Engineer: The target is LptA, the chaperone of the lipopolysaccharide export system in Pseudomonadota. Its sequence is: MLRKILVCTIATLALAGVAGAQDMQLRLGDSLNLSQSQLEITSDSLDVDQETGVSTFGGGVVASQGGMRLTAENLRIEYSENPEDGRQRIDRLVADGGVTMVTDHEAVEARQAVYSLAEQTLEMTGDVVMVQGANVLAGERFFADLRAGTGRMSGQVRTLIDLE

The starting design is a 74-residue minibinder: DPGRYKLYFFWYIRQDGKIVAFVLEIDIIDGVPKYTLLIFIVENEKELEEYFKKIIDEALKEPNVEIVFLDVNN

Here is the predicted structure of the unmutated complex.
Amino acid sequence: MLRKILVCTIATLALAGVAGAQDMQLRLGDSLNLSQSQLEITSDSLDVDQETGVSTFGGGVVASQGGMRLTAENLRIEYSENPEDGRQRIDRLVADGGVTMVTDHEAVEARQAVYSLAEQTLEMTGDVVMVQGANVLAGERFFADLRAGTGRMSGQVRTLIDLE
Amino acid sequence: DPGRYKLYFFWYIRQDGKIVAFVLEIDIIDGVPKYTLLIFIVENEKELEEYFKKIIDEALKEPNVEIVFLDVNN
Repeated sequence: MLRKILVCTIATLALAGVAGAQDMQLRLGDSLNLSQSQLEITSDSLDVDQETGVSTFGGGVVASQGGMRLTAENLRIEYSENPEDGRQRIDRLVADGGVTMVTDHEAVEARQAVYSLAEQTLEMTGDVVMVQGANVLAGERFFADLRAGTGRMSGQVRTLIDLE
Repeated sequence: DPGRYKLYFFWYIRQDGKIVAFVLEIDIIDGVPKYTLLIFIVENEKELEEYFKKIIDEALKEPNVEIVFLDVNN
């Protein structure tokens, strides 16, 4: 059996490169079936930029919905113009400053997360690490379709094994 | 002594006719603010009224509550 311990070869794997994308079935769908749950965002501060209308929550930001809990340093509300009537609508929520998302089944860390209300999707980027059971996956981007309960890690995806 | 407790209610209608409802809660106790935004999707105006009424009824159990409705559709 060619089972080498890869801990000391992490630098070697970086030199050899890794696969670009990896689909996975996530149990996030069981915990993130969010169509029937309210989204709650709490923070220590709220700042509204009067020129842009952008609202930023800061200081101990926690976003929760159903069985999902996300923490960040900042979360801002971004708007887009509805093409049918020209009115501003909340398009997405952007969490920054180091993001952790936890459900009963998975934990994901990243530098940024983007939640789209219209698409019911979550995208996490920046040194993404996902823990699922005993497995650890690392990559550049994590994308979840919250309606389907599916996810995809992409961008130099590698499996880090044997978390104790 | 009593905290300042303020609730902002607003919503908009999605293209599919469903309503995205928002409640912004500001709870200031002894100068320490806590901001909570609730986001919920309801099927129609009847459900919107029921959702908001439940939150308002609960909020009115506290003294010094201010309730504000914002019109973000006009």

Where do they meet?

Analyst: The binder's third strand pairs with a target strand, with binder Y35, L37 and I39 making backbone hydrogen bonds to target S43, I41 and L39, respectively. The same binder residues pack against a hydrophobic surface that includes target L39, I41, L46, F57 and L117. All the structures and binding changes here are computed predictions, not experimental observations.

Engineer: What does the first mutation, L37M, do?

Analyst: The modelled interface is essentially unchanged, so leucine stays. Methionine keeps the backbone bond to target I41 and the packing against target F57, but no longer packs against I41. A flexible hydrophobic chain of similar size seems an adequate substitute.

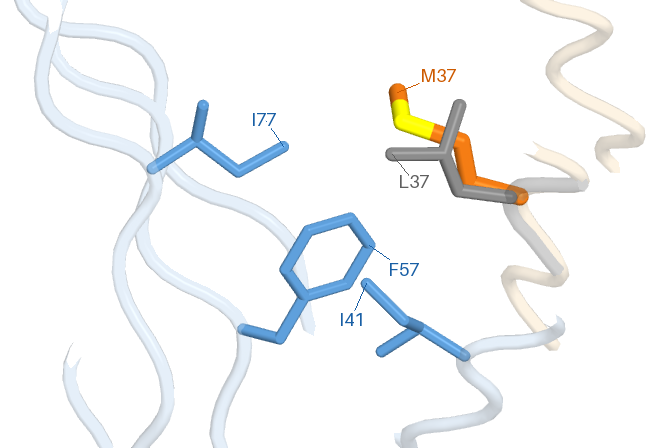
L37M is shown with target I41, F57 and I77, with the old side chain gray, the new one orange and target residues blue. Only one of the repeated predictions is pictured each time, with dashes for its possible hydrogen bonds; the text follows the consensus of the predictions, so the two can differ.

Engineer: And I13L, in the first strand?

Analyst: The modelled interface improves, making this the best design so far. Isoleucine only grazes target R89, and leucine has no consistent target contact. Binder R14 gains a hydrogen bond to the backbone of target L117, so the benefit may be indirect.

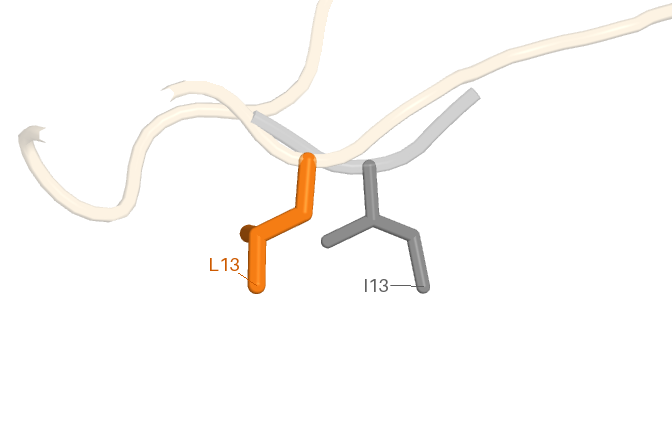
I13L is shown with no target residue close enough to draw.

Engineer: With L13 in place, how does L37F fare?

Analyst: The modelled interface deteriorates sharply. Leucine fits against target I41 and F57, whereas the phenylalanine variant cannot be placed reliably. The rigid ring may be too bulky for that space.

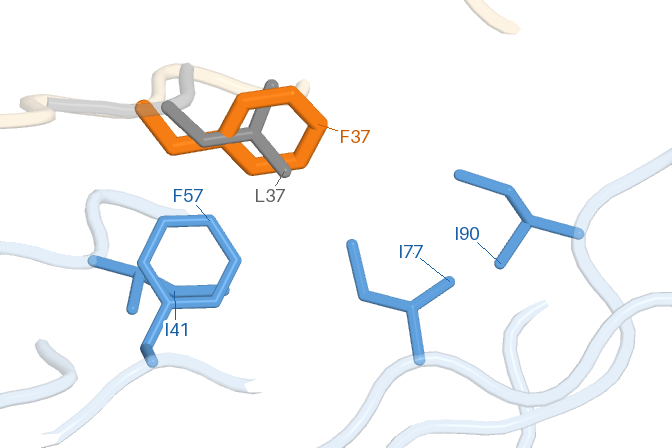
L37F is overlaid on the earlier pose, with target I41, F57, I77 and I90.

Engineer: What about K34R, in the third strand?

Analyst: It makes the modelled interface deteriorate. Both side chains lie against target T42, but only lysine forms a salt bridge with target D44. The charge is the same, so arginine's different reach and shape may be responsible.

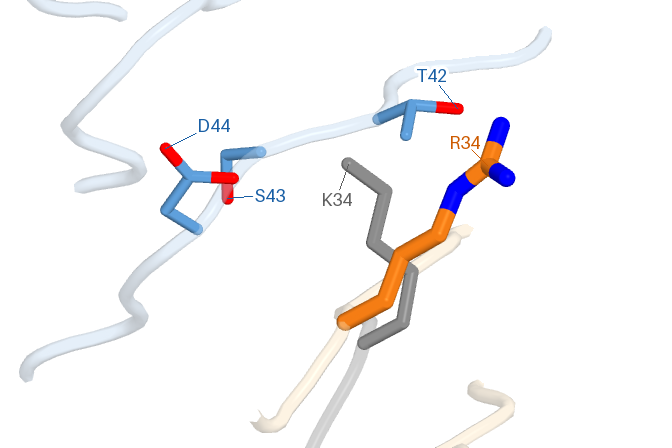
K34R is shown with target T42, S43 and D44.

Engineer: The next round tries Y35W. What happens?

Analyst: The modelled interface deteriorates badly. Tryptophan keeps the backbone bond to target S43 and the packing against target S45 and L46, but loses contact with target D44, and the binder shifts. Accommodating the larger ring probably disturbs the fit.

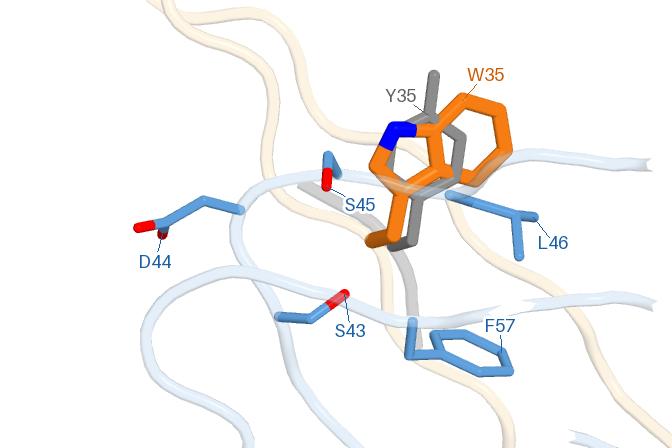
Y35W appears beside target S43, D44, S45, L46 and F57.

Engineer: And Y51L, in the binder's helix?

Analyst: There is a large deterioration in the modelled interface. Tyrosine hydrogen-bonds to target Q38, while the leucine variant has no dependable placement. A leucine side chain cannot make that bond, though losing the ring could matter too.

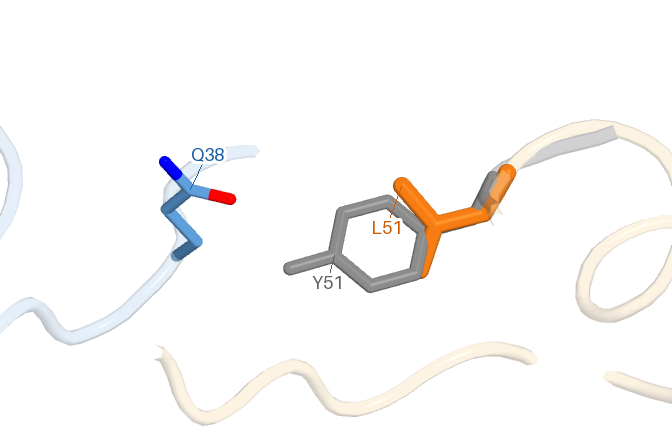
Y51L is overlaid on the earlier pose, with target Q38.

Engineer: What does F40K do, back on the third strand?

Analyst: It improves the modelled interface and joins I13L in the best design so far. Phenylalanine lies across target Q36, S37 and Q38, while lysine packs only against Q38. Elsewhere, binder Y35 gains contact with target F57, and binder R14 loses its bond to target L117. The polar stretch around Q38 may suit lysine better than a hydrophobic ring.

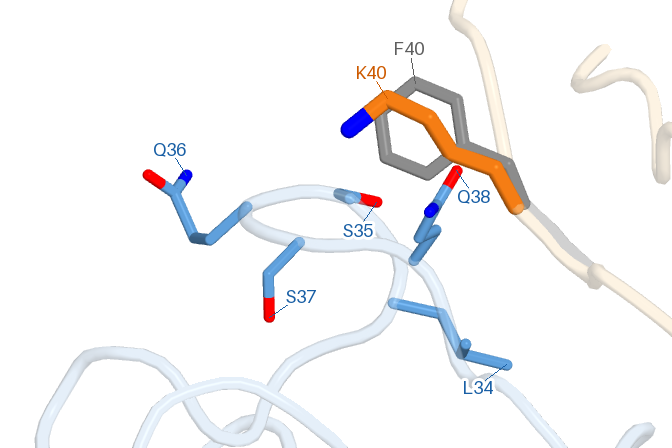
F40K is shown with target L34, S35, Q36, S37 and Q38.

Engineer: How does L37I compare with that design?

Analyst: The modelled interface deteriorates severely. Isoleucine keeps leucine's contacts with target I41 and F57, but binder I39 loses target L117, and binder T36 trades packing for a hydrogen bond at target T42. Branching next to the backbone may nudge the strand, although these contacts hardly explain so large an effect.

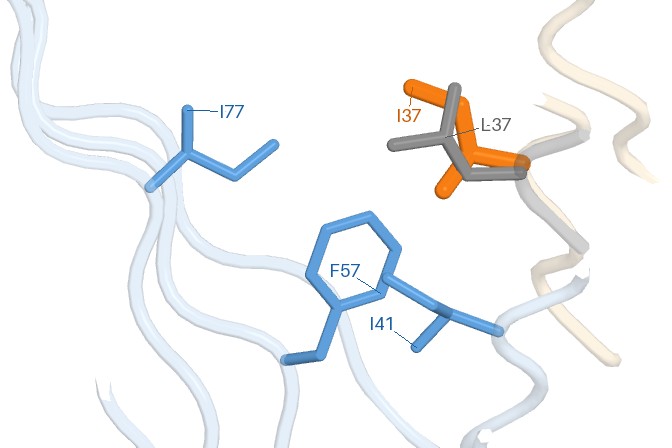
L37I appears with target I41, F57 and I77.

Engineer: And N74Q, at the binder's C-terminus?

Analyst: The modelled interface holds steady, and asparagine stays. Either amide merely brushes target R87, so the extra length probably has little to act on.

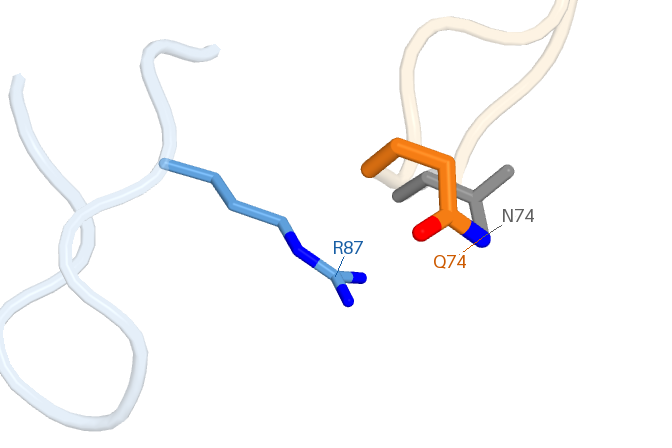
N74Q is shown near target R87.

Engineer: What comes of L37R?

Analyst: A steep deterioration of the modelled interface. Leucine's contacts with target I41 and F57 give way to an uncertain pose. Burying a charge among those hydrophobic side chains is likely to be costly.

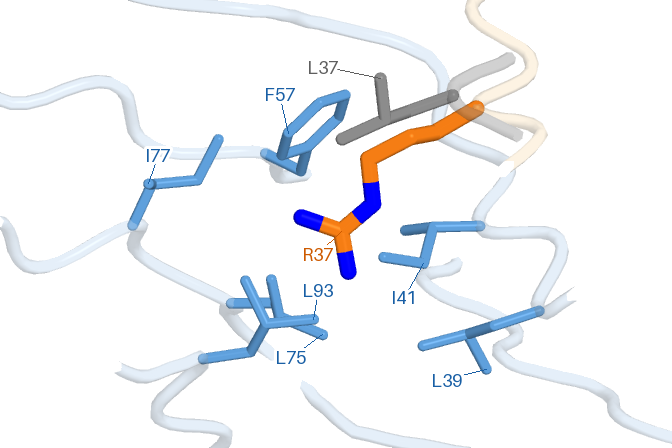
L37R is overlaid on the earlier pose, with target L39, I41, F57, L75, I77 and L93.

Engineer: How does the K34Y round go?

Analyst: The modelled interface deteriorates greatly. In the best design so far, lysine only skims target S43, yet the tyrosine variant cannot be positioned with confidence. That faint contact does not explain the result, though positive charge near target D44 may still help.

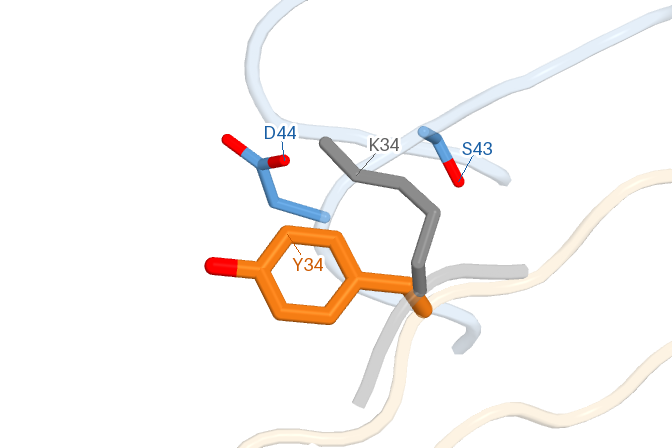
K34Y is overlaid on the earlier pose, with target S43 and D44.

Engineer: And L37V?

Analyst: With valine, the modelled interface deteriorates drastically, and no trustworthy pose emerges. Valine may be too short to fill leucine's space against target I41 and F57, and like isoleucine it branches next to the backbone.

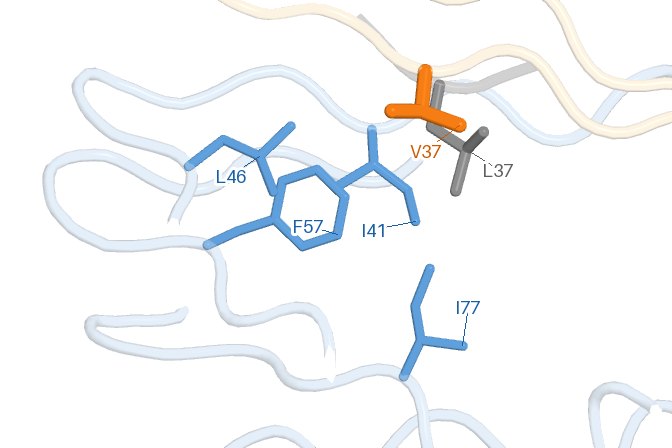
L37V is shown with target I41, L46, F57 and I77.

Engineer: What about the neighboring mutation, T36R?

Analyst: It leaves the modelled interface about the same, so threonine stays. Arginine preserves the packing against target E40 and T42 and adds a salt bridge to E40. The cost of ordering a long side chain and stripping away its water may cancel that attraction.

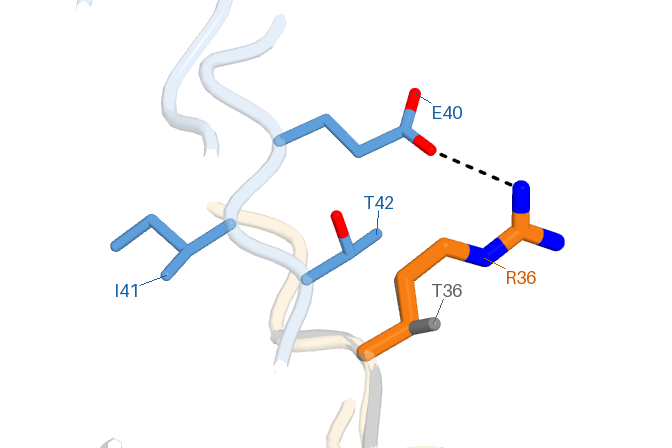
T36R appears beside target E40, I41 and T42.

Engineer: What happens with L38A?

Analyst: The modelled interface deteriorates. Leucine rests against target Q38 and E40, which alanine scarcely reaches, and binder T36 switches from packing to hydrogen bonding with target T42. Even polar side chains have carbon segments to pack against, and leucine probably makes use of them.

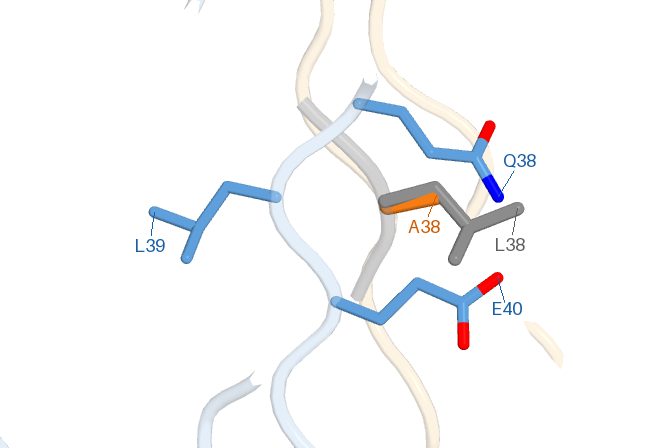
L38A is shown with target Q38, L39 and E40.

Engineer: And I39Y?

Analyst: The modelled interface suffers a large deterioration. Isoleucine nestles against target L39 and L117, but with tyrosine the binder has no reliable pose. A large ring with a polar tip may not fit this hydrophobic spot.

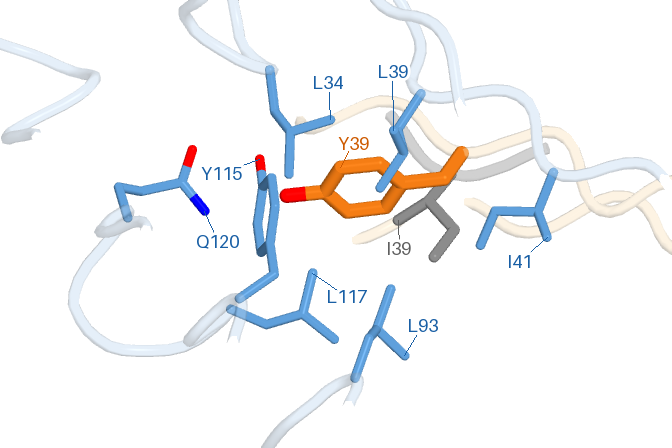
I39Y is overlaid on the earlier pose, with target residues including L39, Y115 and L117.

Engineer: How about I39M at the same position?

Analyst: Here too the modelled interface deteriorates sharply. Methionine retains isoleucine's contacts and also reaches target Y115. Binder Y51 gains packing against target Q38, while binder Y35 loses target F57. The contacts give no clear explanation, but both substitutions suggest that isoleucine's compact shape matters.

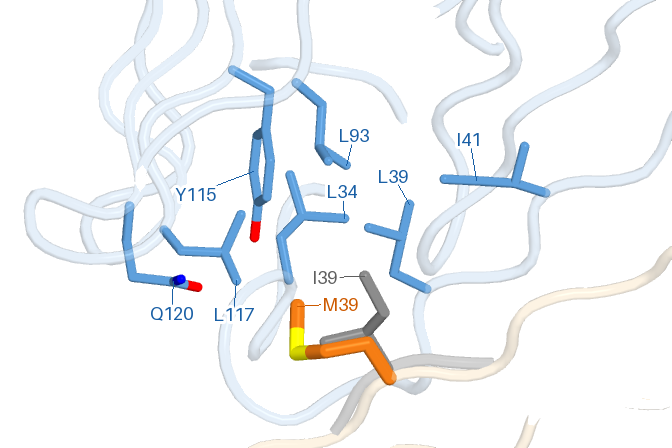
I39M is shown with target residues including L39, Y115 and L117.

Engineer: What does R14Y do, in the first strand?

Analyst: The modelled interface improves greatly, and the mutation is kept. Arginine only grazes target L117, whereas tyrosine packs against target R87, plausibly because a flat ring suits an arginine side chain. Binder L13 now meets target Y79 and R89, and binder Q15 also meets R89. Meanwhile, binder Y12 loses its packing against target R89 and its bond to the backbone of target I90, and binder Y35 loses target F57. The gain may come from this wider rearrangement as much as from the ring's own contact.

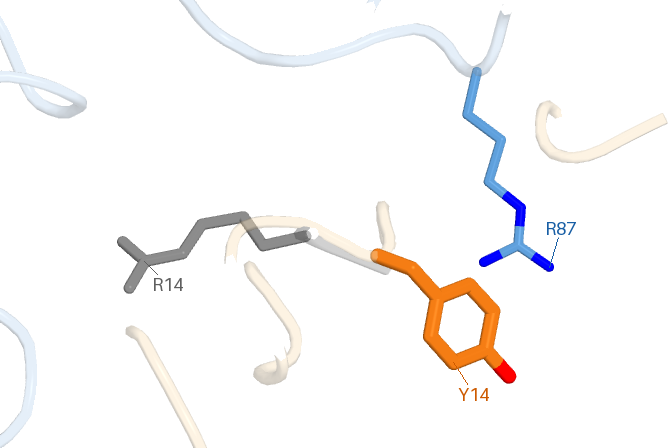
R14Y is shown with target R87, with the old binder overlaid on the new pose.

Engineer: Which design is best overall?

Analyst: The one carrying I13L, F40K and R14Y, whose modelled interface is confidently predicted and much improved over the start: DPGRYKLYFFWYLYQDGKIVAFVLEIDIIDGVPKYTLLIKIVENEKELEEYFKKIIDEALKEPNVEIVFLDVNN

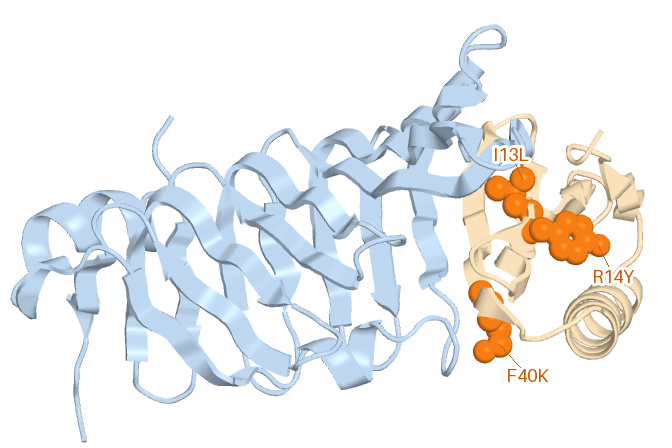
The final complex shows the target in pale blue and the binder in pale orange, with the side chains changed by I13L, R14Y and F40K as orange spheres.

Engineer: So what does this target want from a binder?

Analyst: The predictions favor a strand paired along target L39 to S43, with closely fitted side chains. On the binder, that means tyrosine at 35 against target L46, leucine or methionine at 37 against target F57, and isoleucine at 39 against target L39. They also favor keeping binder K34, leucine at binder 38 for packing, and binder Y51 with its hydrogen bond to target Q38.

The predicted gains lie around that core: lysine at binder 40 beside a polar loop, and leucine and tyrosine at binder 13 and 14 near target Y79 and R87 to R89. The predictions argue against bulkier rings at binder 35, 37 and 39, and against arginine or branching next to the backbone at 37. They also caution against assuming that an added contact helps, since neither the salt bridge from binder R36 nor the longer reach of binder M39 improves the modelled interface.